A tryptophan in a loop of the target, Gp230, lies among valines and charged side chains, and the starting nanobody gathers several residues around it. Structures and binding effects here are all predicted by computation, with no experimental measurements behind them.

Target sequence: MLRIVDEMNNEGTLIIKDEGNKLKFKIEEHNTGEEKTIKLGLKKLKKLYRSIDKYVNYDEIKRDDKDGCSYVLEKNKKFLEVELCVVNYGFVIGELTDSGRQDNWVVITVEDEEMEDILKELERKINELEGDTNEK

Starting nanobody: EVQLQESGGGLVQAGGSLRLSCAASGRTSSIFFMGWFRQAPGKEREFVAEIHWRHGGTYYADSVKGRFTISRDNAKNTVYLQMNSLKPEDTAVYYCAAKDIYNPSYSYWGQGTQVTVSS

Predicted structure:
């Protein structure tokens, strides 16, 4: 389980936890008591990992602040979005309307060291799931 | 606080085109979405279009899809609404709106600009 606390921009906690063949992402917003969750399997975990890794490991000089640094993953009328081209990285979990519009989200910001911890956790789970798949 | 200023409204013949602009100022670093709404006399304000400020994804009401295009210029903190194939039914006051990343509701609104489409 990985636990990250945002005390700066929108007081809250990001929790990343094993759930079978998936990772569960939860953001708890402290001031409102709101929380949102999304579970991601191997395919979406790999997409999330690659999206973050591209910017964290390329240093700031390679960041593209156009359309290439805000990534959205959708599942079951929920979304997880990562904001990478700002001073603080952002994680957003929310809901999709029937028309597919983003709504009812919570957000936390993370710093460089915390983003590295998230990458390690994603890599750990991806390796676990790919190892299981290969053994079958 | 975010301030929004619309421009580009006016009178246009049916079948014509018009482009609206909305400039944002103030605390613009937290803007997550910008959008356009409209209100005809005696009707409720309705959603027209929105753009995700960070990744550029766009969403449209069914009544305008294929005719209207929302776009952005992040360097100028400006969103545009290109309105083509205008109909008398498009006559309304058009409002620019914004929501920040910390609040999922549109909470910043412009004063509105009148669009009138004549037969």
């Amino acid at each position: 389980m990985l636990r990250i606390v945002d005390e700066m921009n929108n007081e809250g906690t990001l929790i990343i936890k094993d759930e079978g063949n998936k990772l569960k992402f939860k953001i708890e917003e402290h001031n409102t008591g709101e929380e949102k969750t999304i579970k991601l399997g191997l395919k979406k975990l790999k997409k999330l990992y690659r999206s973050i890794d591209k910017y964290v490991n390329y240093d700031e000089i390679k960041r593209d602040d156009k359309d290439g640094c805000s990534y959205v993953l959708e599942k079951n009328k929920k979304f997880l979005e990562v904001e990478l081209c700002v001073v603080n990285y952002g994680f957003v979990i929310g809901e999709l309307t029937d028309s597919g519009r983003q709504d009812n989200w919570v957000v936390i910001t993370v710093e460089d060291e915390e983003m590295e911890d998230i990458l390690k956790e994603l890599e750990r789970k991806i390796n676990e799931l790919e190892g299981d798949t290969n053994e079958k | 606080e975010v301030q929004l200023q619309e421009s580009g409204g006016g009178l246009v013949q049916a079948g014509g085109s018009l482009r609206l602009s909305c400039a944002a100022s103030g605390r613009t670093s937290s803007i997550f979405f910008m959008g356009w709404f409209r209100q005809a006399p005696g009707k409720e304000r309705e959603f027209v279009a929105e753009i995700h400020w960070r990744h550029g994804g766009t969403y449209y009401a069914d009544s305008v899809k294929g005719r209207f295009t929302i776009s952005r210029d992040n360097a100028k903190n400006t969103v545009y609404l290109q309105m083509n194939s205008l109909k008398p039914e498009d006559t309304a006051v058009y409002y620019c709106a914004a929501k920040d990343i910390y609040n999922p509701s549109y909470s910043y609104w412009g004063q509105g600009t009148q669009v009138t489409v004549s037969s």

Residues are numbered sequentially along each chain, not by an antibody scheme. Each trial makes one mutation in the nanobody and compares the result with the parent sequence, the best design so far.

## Trial 1: Asp100→Arg

Asp100, in the nanobody's CDR3, only grazes that tryptophan, the target's Trp105. Arginine here is predicted to weaken binding greatly, and the variant has no reliable pose. So light a contact does not explain the loss, though reversing the charge may disturb the loop.

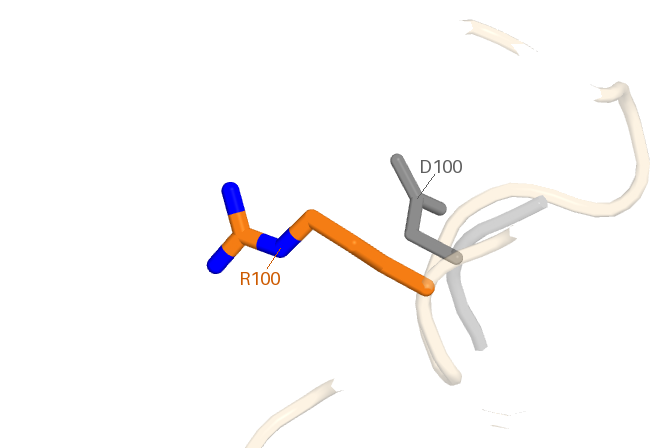
Asp100→Arg, with the old side chain in gray and the new in orange; target residues, blue in these close-ups, are too distant to be drawn here. These views use one predicted model apiece and draw its polar contacts as dashes; only those that persist from model to model count as bonds in the text.

## Trial 2: Tyr102→Gly

Tyr102 of CDR3 rests against the target's Asn9, Asn10 and Val107. With glycine, the nanobody is a far poorer predicted binder and finds no dependable placement. Removing the ring probably gives up that packing and loosens the loop.

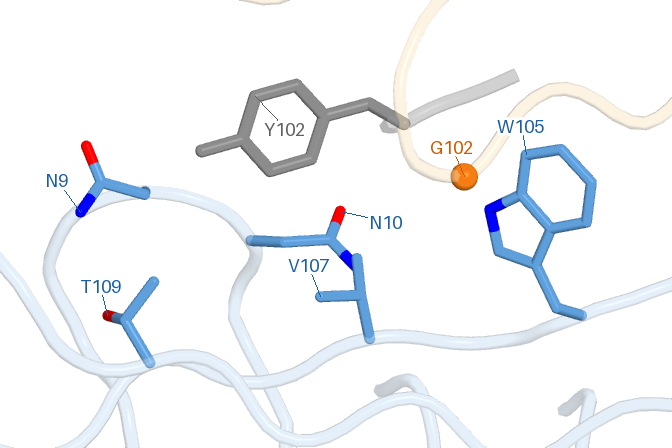
Tyr102→Gly, laid onto the parent's pose, with target residues Asn9, Asn10, Trp105, Val107 and Thr109.

## Trial 3: Asn103→His

Asn103, also in CDR3, brushes the target's Trp105. Predicted binding is essentially unchanged by histidine. The new ring makes the same faint contact, suggesting that this side chain contributes little. Elsewhere, the nanobody's Glu50 gains packing against target Arg101, but the mutation is not kept.

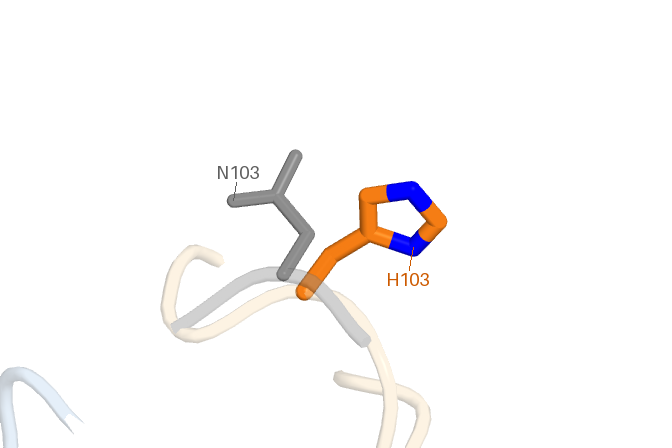
Asn103→His, with no target residue near enough to be drawn.

## Trial 4: Ile101→Tyr

The side chain of CDR3's Ile101 lies against the target's Val92 and Val107, while its backbone hydrogen-bonds to Trp105. Tyrosine is predicted to weaken binding sharply, leaving the pose uncertain. A long ring with a polar tip may fit poorly among the valines.

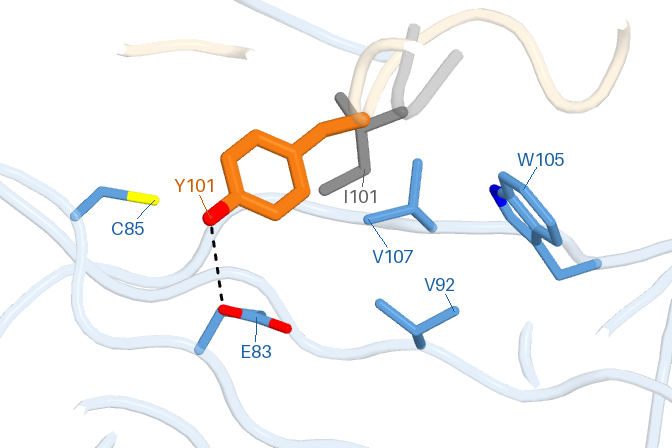
Ile101→Tyr, with target residues Glu83, Cys85, Val92, Trp105 and Val107.

## Trial 5: His52→Phe

In CDR2, His52 touches the target's Glu81 and forms a hydrogen bond with it. The phenylalanine variant is a much poorer predicted binder, with no trustworthy pose. Phenylalanine keeps a ring but cannot donate that bond, which likely leaves the carboxylate facing a nonpolar surface.

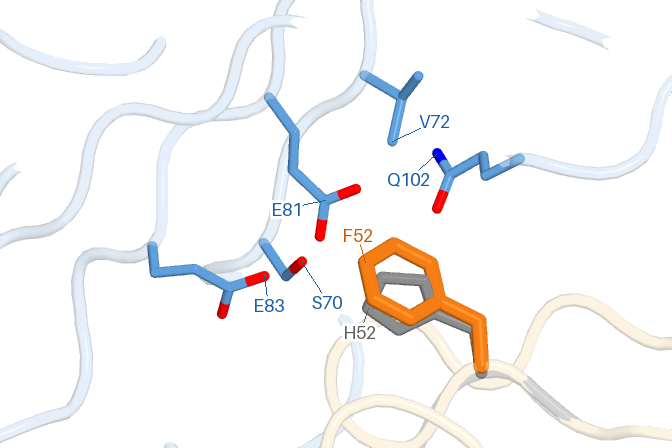
His52→Phe, laid onto the parent's pose, with target residues Ser70, Val72, Glu81, Glu83 and Gln102.

## Trial 6: Phe33→Leu

Phe33 of CDR1 sits against the target's Gln102 and Trp105. Leucine is predicted to weaken binding severely, and no convincing complex emerges. Although still hydrophobic, it lacks the broad, flat face that probably suits the neighboring amide and indole.

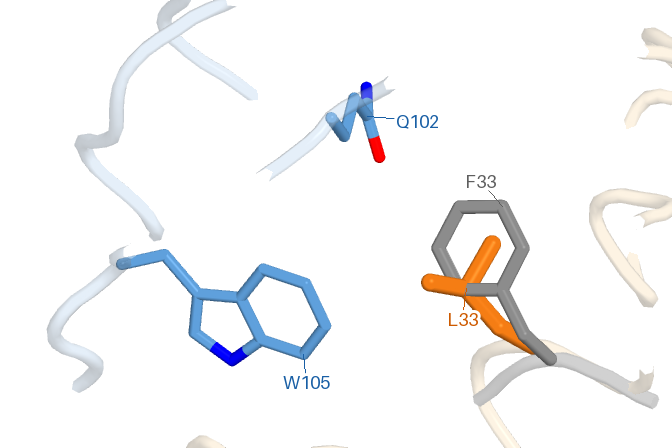
Phe33→Leu, with target residues Gln102 and Trp105.

## Trial 7: Ile101→Thr

This mutation returns to the CDR3 isoleucine that contacts target Val92, Val107 and Trp105. Threonine makes a poorer predicted binder whose placement is unresolved. It branches like isoleucine but is shorter and more polar, so, like tyrosine, it may be a mismatch for the valine patch.

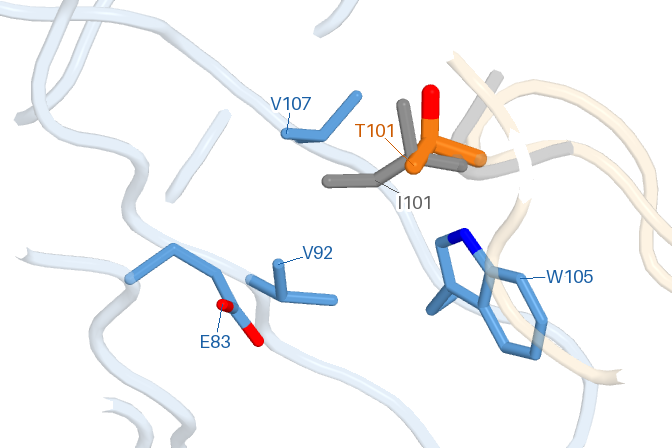
Ile101→Thr, laid onto the parent's pose, with target residues Glu83, Val92, Trp105 and Val107.

## Trial 8: Tyr59→Leu

Tyr59, in CDR2, lies along the target's Gly100 and Arg101. Swapping it for leucine is predicted to weaken binding, and the pose becomes unreliable. An aromatic ring can lie flat against a glycine backbone and an arginine side chain, which leucine presumably does less well.

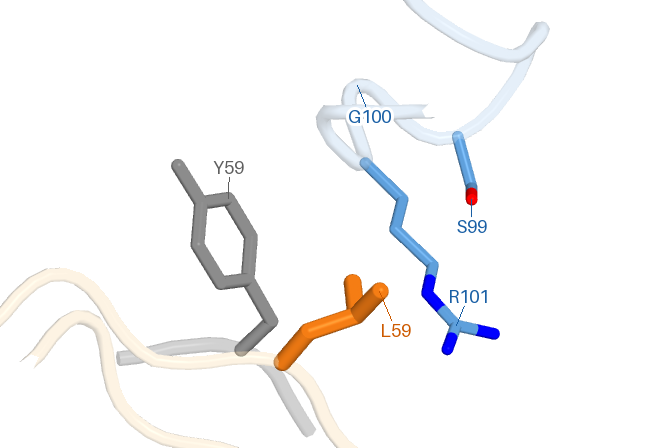
Tyr59→Leu, with target residues Ser99, Gly100 and Arg101.

## Trial 9: Ile101→Ala

Here alanine replaces the nanobody's Ile101, the partner of target Val92, Val107 and Trp105. The result is a far poorer predicted binder without a settled pose. A methyl group probably cannot reach the valines. Together, the tyrosine, threonine and alanine variants suggest a need for both isoleucine's size and its nonpolar character.

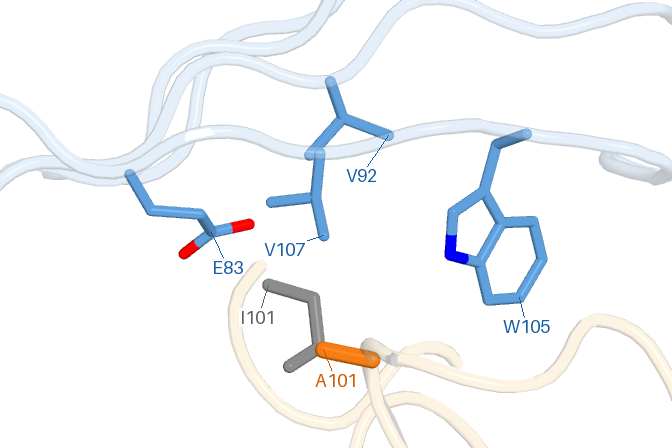
Ile101→Ala, laid onto the parent's pose, with target residues Glu83, Val92, Trp105 and Val107.

## Trial 10: Phe32→Tyr

Phe32 of CDR1 nestles among the target's Glu81, Glu83, Val92 and Trp105. Adding a hydroxyl is predicted to weaken binding, and the variant cannot be placed with confidence. The ring's surroundings may leave no room for the extra group, or offer it no well-positioned partner.

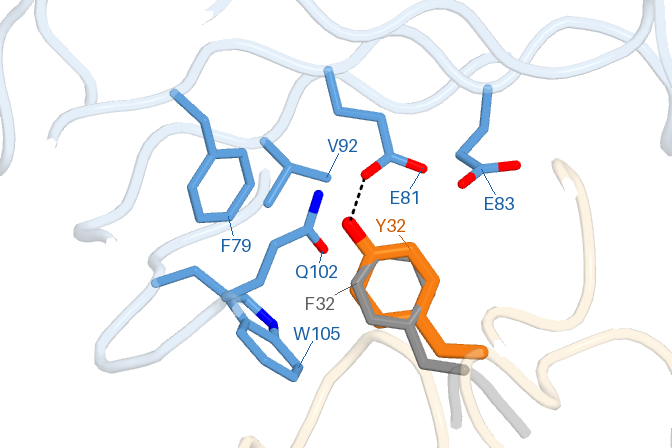
Phe32→Tyr, with target residues Phe79, Glu81, Glu83, Val92, Gln102 and Trp105.

## Trial 11: Gly57→Arg

Gly57, in CDR2, has no consistent contact with the target. Arginine here gives a better predicted binder. Its long side chain forms a salt bridge with the target's Glu74, plausibly extending the interface without sacrificing an existing side chain. Arg57 joins the parent sequence.

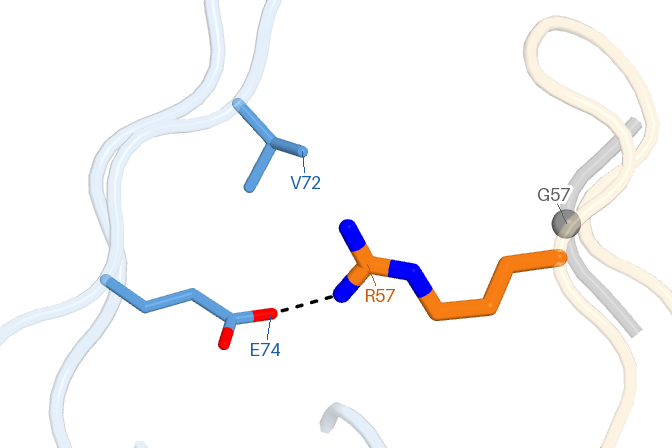
Gly57→Arg, with target residues Val72 and Glu74.

## Trial 12: Lys99→Arg

Lys99 of CDR3 leans on the target's Trp105, close to the like charge of target Arg101. The mutation is predicted to strengthen binding. Arg99 keeps the tryptophan contact and the nearby positive charge, and it adds a salt bridge to target Asp103 and a hydrogen bond to the backbone of target Gln102. The forked guanidinium group can apparently engage partners that lysine's amine misses. Arg99 is carried forward alongside Arg57.

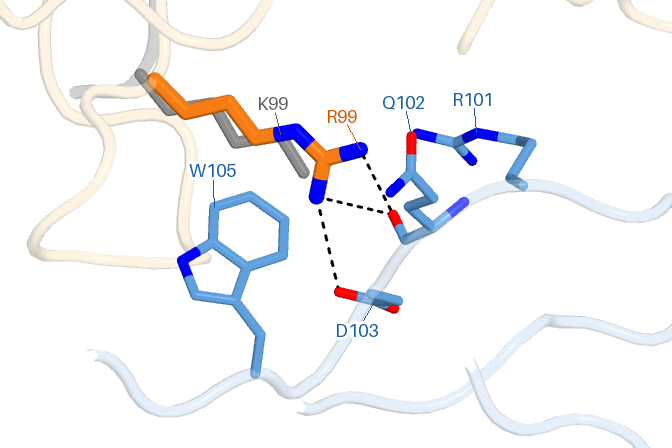
Lys99→Arg, with target residues Arg101, Gln102, Asp103 and Trp105.

## Trial 13: His52→Lys

The parent sequence still has His52 in CDR2, hydrogen-bonded to the target's Glu81. With lysine, it becomes a better predicted binder. Lys52 forms a salt bridge with Glu81 and a hydrogen bond with target Gln102. Set beside the phenylalanine result, this suggests that the position needs a hydrogen-bond donor, preferably a charged one.

Other contacts shift and may contribute: the nanobody's Phe32 trades target Glu83 for Val86, its Ile101 reaches target Val87, and its Glu50 packs against target Arg101. Lys52 is kept.

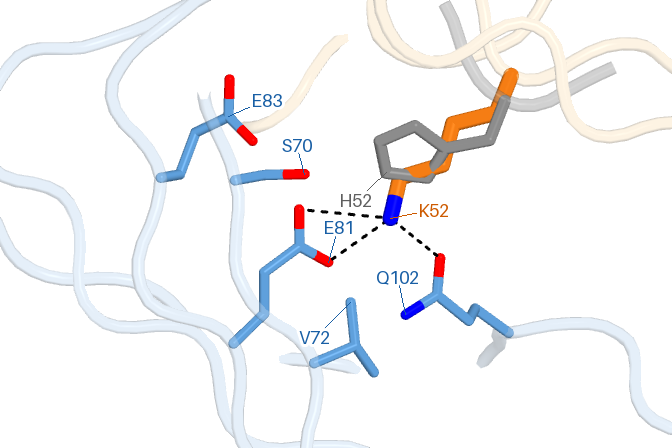
His52→Lys, with target residues Ser70, Val72, Glu81, Glu83 and Gln102.

## Trial 14: Pro104→Lys

In the current parent sequence, CDR3's Pro104 rests on the target's Asn104 and Trp105. Lysine is predicted to weaken binding greatly, even though it forms a salt bridge with target Glu29 and a hydrogen bond to the Trp105 backbone.

Proline's packing is lost, the nanobody's Phe32 and Ile101 leave target Val86, and its Arg54 leaves target Cys85. Phe32 returns to target Glu83 and the nanobody's Tyr102 picks up target Thr109. Proline's fit and rigidity are probably worth more than the new polar bonds.

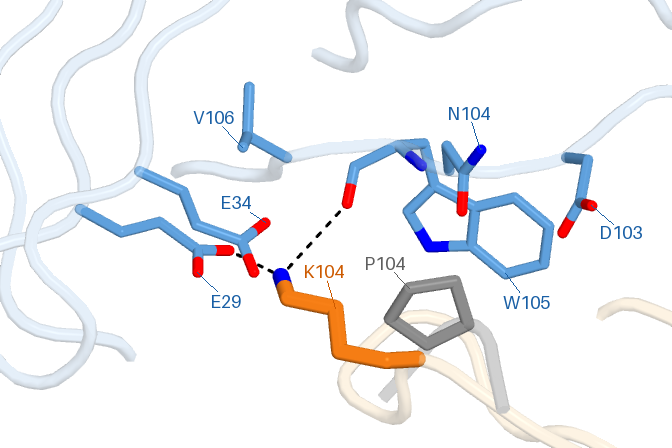
Pro104→Lys, with target residues Glu29, Glu34, Asp103, Asn104, Trp105 and Val106.

## Trial 15: Arg99→Lys

Arg99 links CDR3 to the target's Gln102 backbone, Asp103 and Trp105. Restoring the original lysine, now with Lys52 present, yields a much poorer predicted binder. Lys99 still touches Trp105 and sits near target Arg101, but the bonds to Gln102 and Asp103 disappear. Among other shifts, the nanobody's Phe32 again moves from target Val86 to Glu83. Positive charge alone seems insufficient at this position.

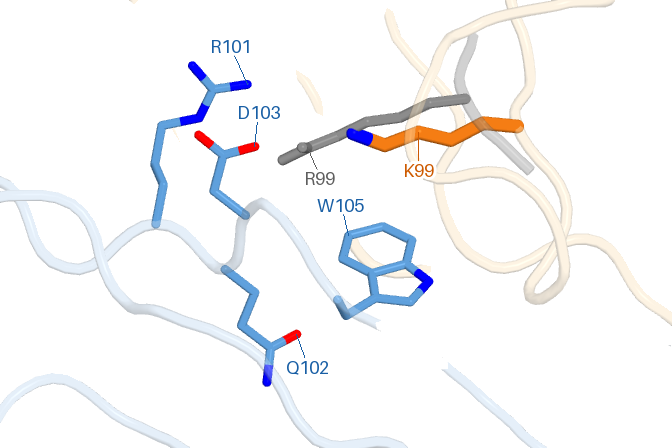
Arg99→Lys, with target residues Arg101, Gln102, Asp103 and Trp105.

## Trial 16: Arg99→Ile

Besides contacting target Gln102, Asp103 and Trp105, the nanobody's Arg99 lies near the positive charge of target Arg101. Putting uncharged isoleucine in its place is predicted to weaken binding by a wide margin. Ile99 avoids the like-charge pairing and still meets Trp105, but it makes neither polar bond. Nearby, the nanobody's Phe32 and Ile101 lose target Val86, and its Phe47 loses target Arg101. Arginine's bonds likely outweigh any repulsion it brings.

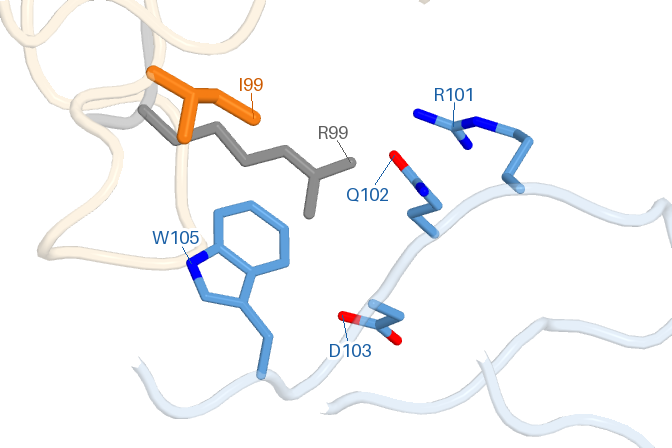
Arg99→Ile, with target residues Arg101, Gln102, Asp103 and Trp105.

## The resulting design

The best design is the one from trial 13, which combines Gly57→Arg, Lys99→Arg and His52→Lys. It is a far better predicted binder than the starting nanobody, and its interface is modelled with confidence.

Final nanobody: EVQLQESGGGLVQAGGSLRLSCAASGRTSSIFFMGWFRQAPGKEREFVAEIKWRHGRTYYADSVKGRFTISRDNAKNTVYLQMNSLKPEDTAVYYCAARDIYNPSYSYWGQGTQVTVSS

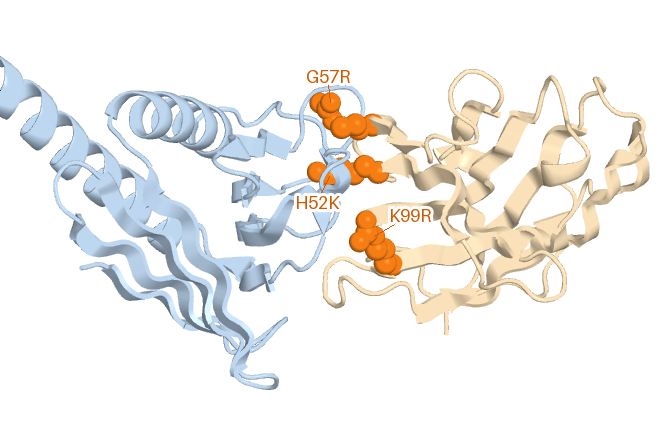
The whole final complex, with the target in pale blue, the nanobody in pale orange and the side chains that differ from the start as orange spheres.

## What Gp230 wants from a binder

The predictions favor close packing around the target's Trp105, supplied by the nanobody's Phe32, Phe33, Arg99 and Pro104. Beside them, a branched, nonpolar Ile101 covers target Val86, Val87 and Val107 while its backbone bonds to Trp105, and an aromatic Tyr102 extends the contact to target Asn9 and Asn10. The target's Arg101 is met by the nanobody's Tyr59, Phe47 and Glu50, though only Tyr59 is tested by mutation.

They also favor positive side chains with specific partners: lysine at nanobody position 52 for target Glu81 and Gln102, and arginine at 99 for target Asp103 and the Gln102 backbone. Arginine at 57 is favored too, although its salt bridge to target Glu74 is not among the final model's contacts, so its role is less certain.

The changes to avoid, by these predictions, are trimming the nanobody's rings at 33, 59 or 102, adding a hydroxyl at 32, altering the size or polarity of Ile101, and giving up the polar bonds at 52 or 99. Positive charge is no general remedy: at nanobody positions 100 and 104 it is predicted to weaken binding greatly, in the latter case despite a new salt bridge.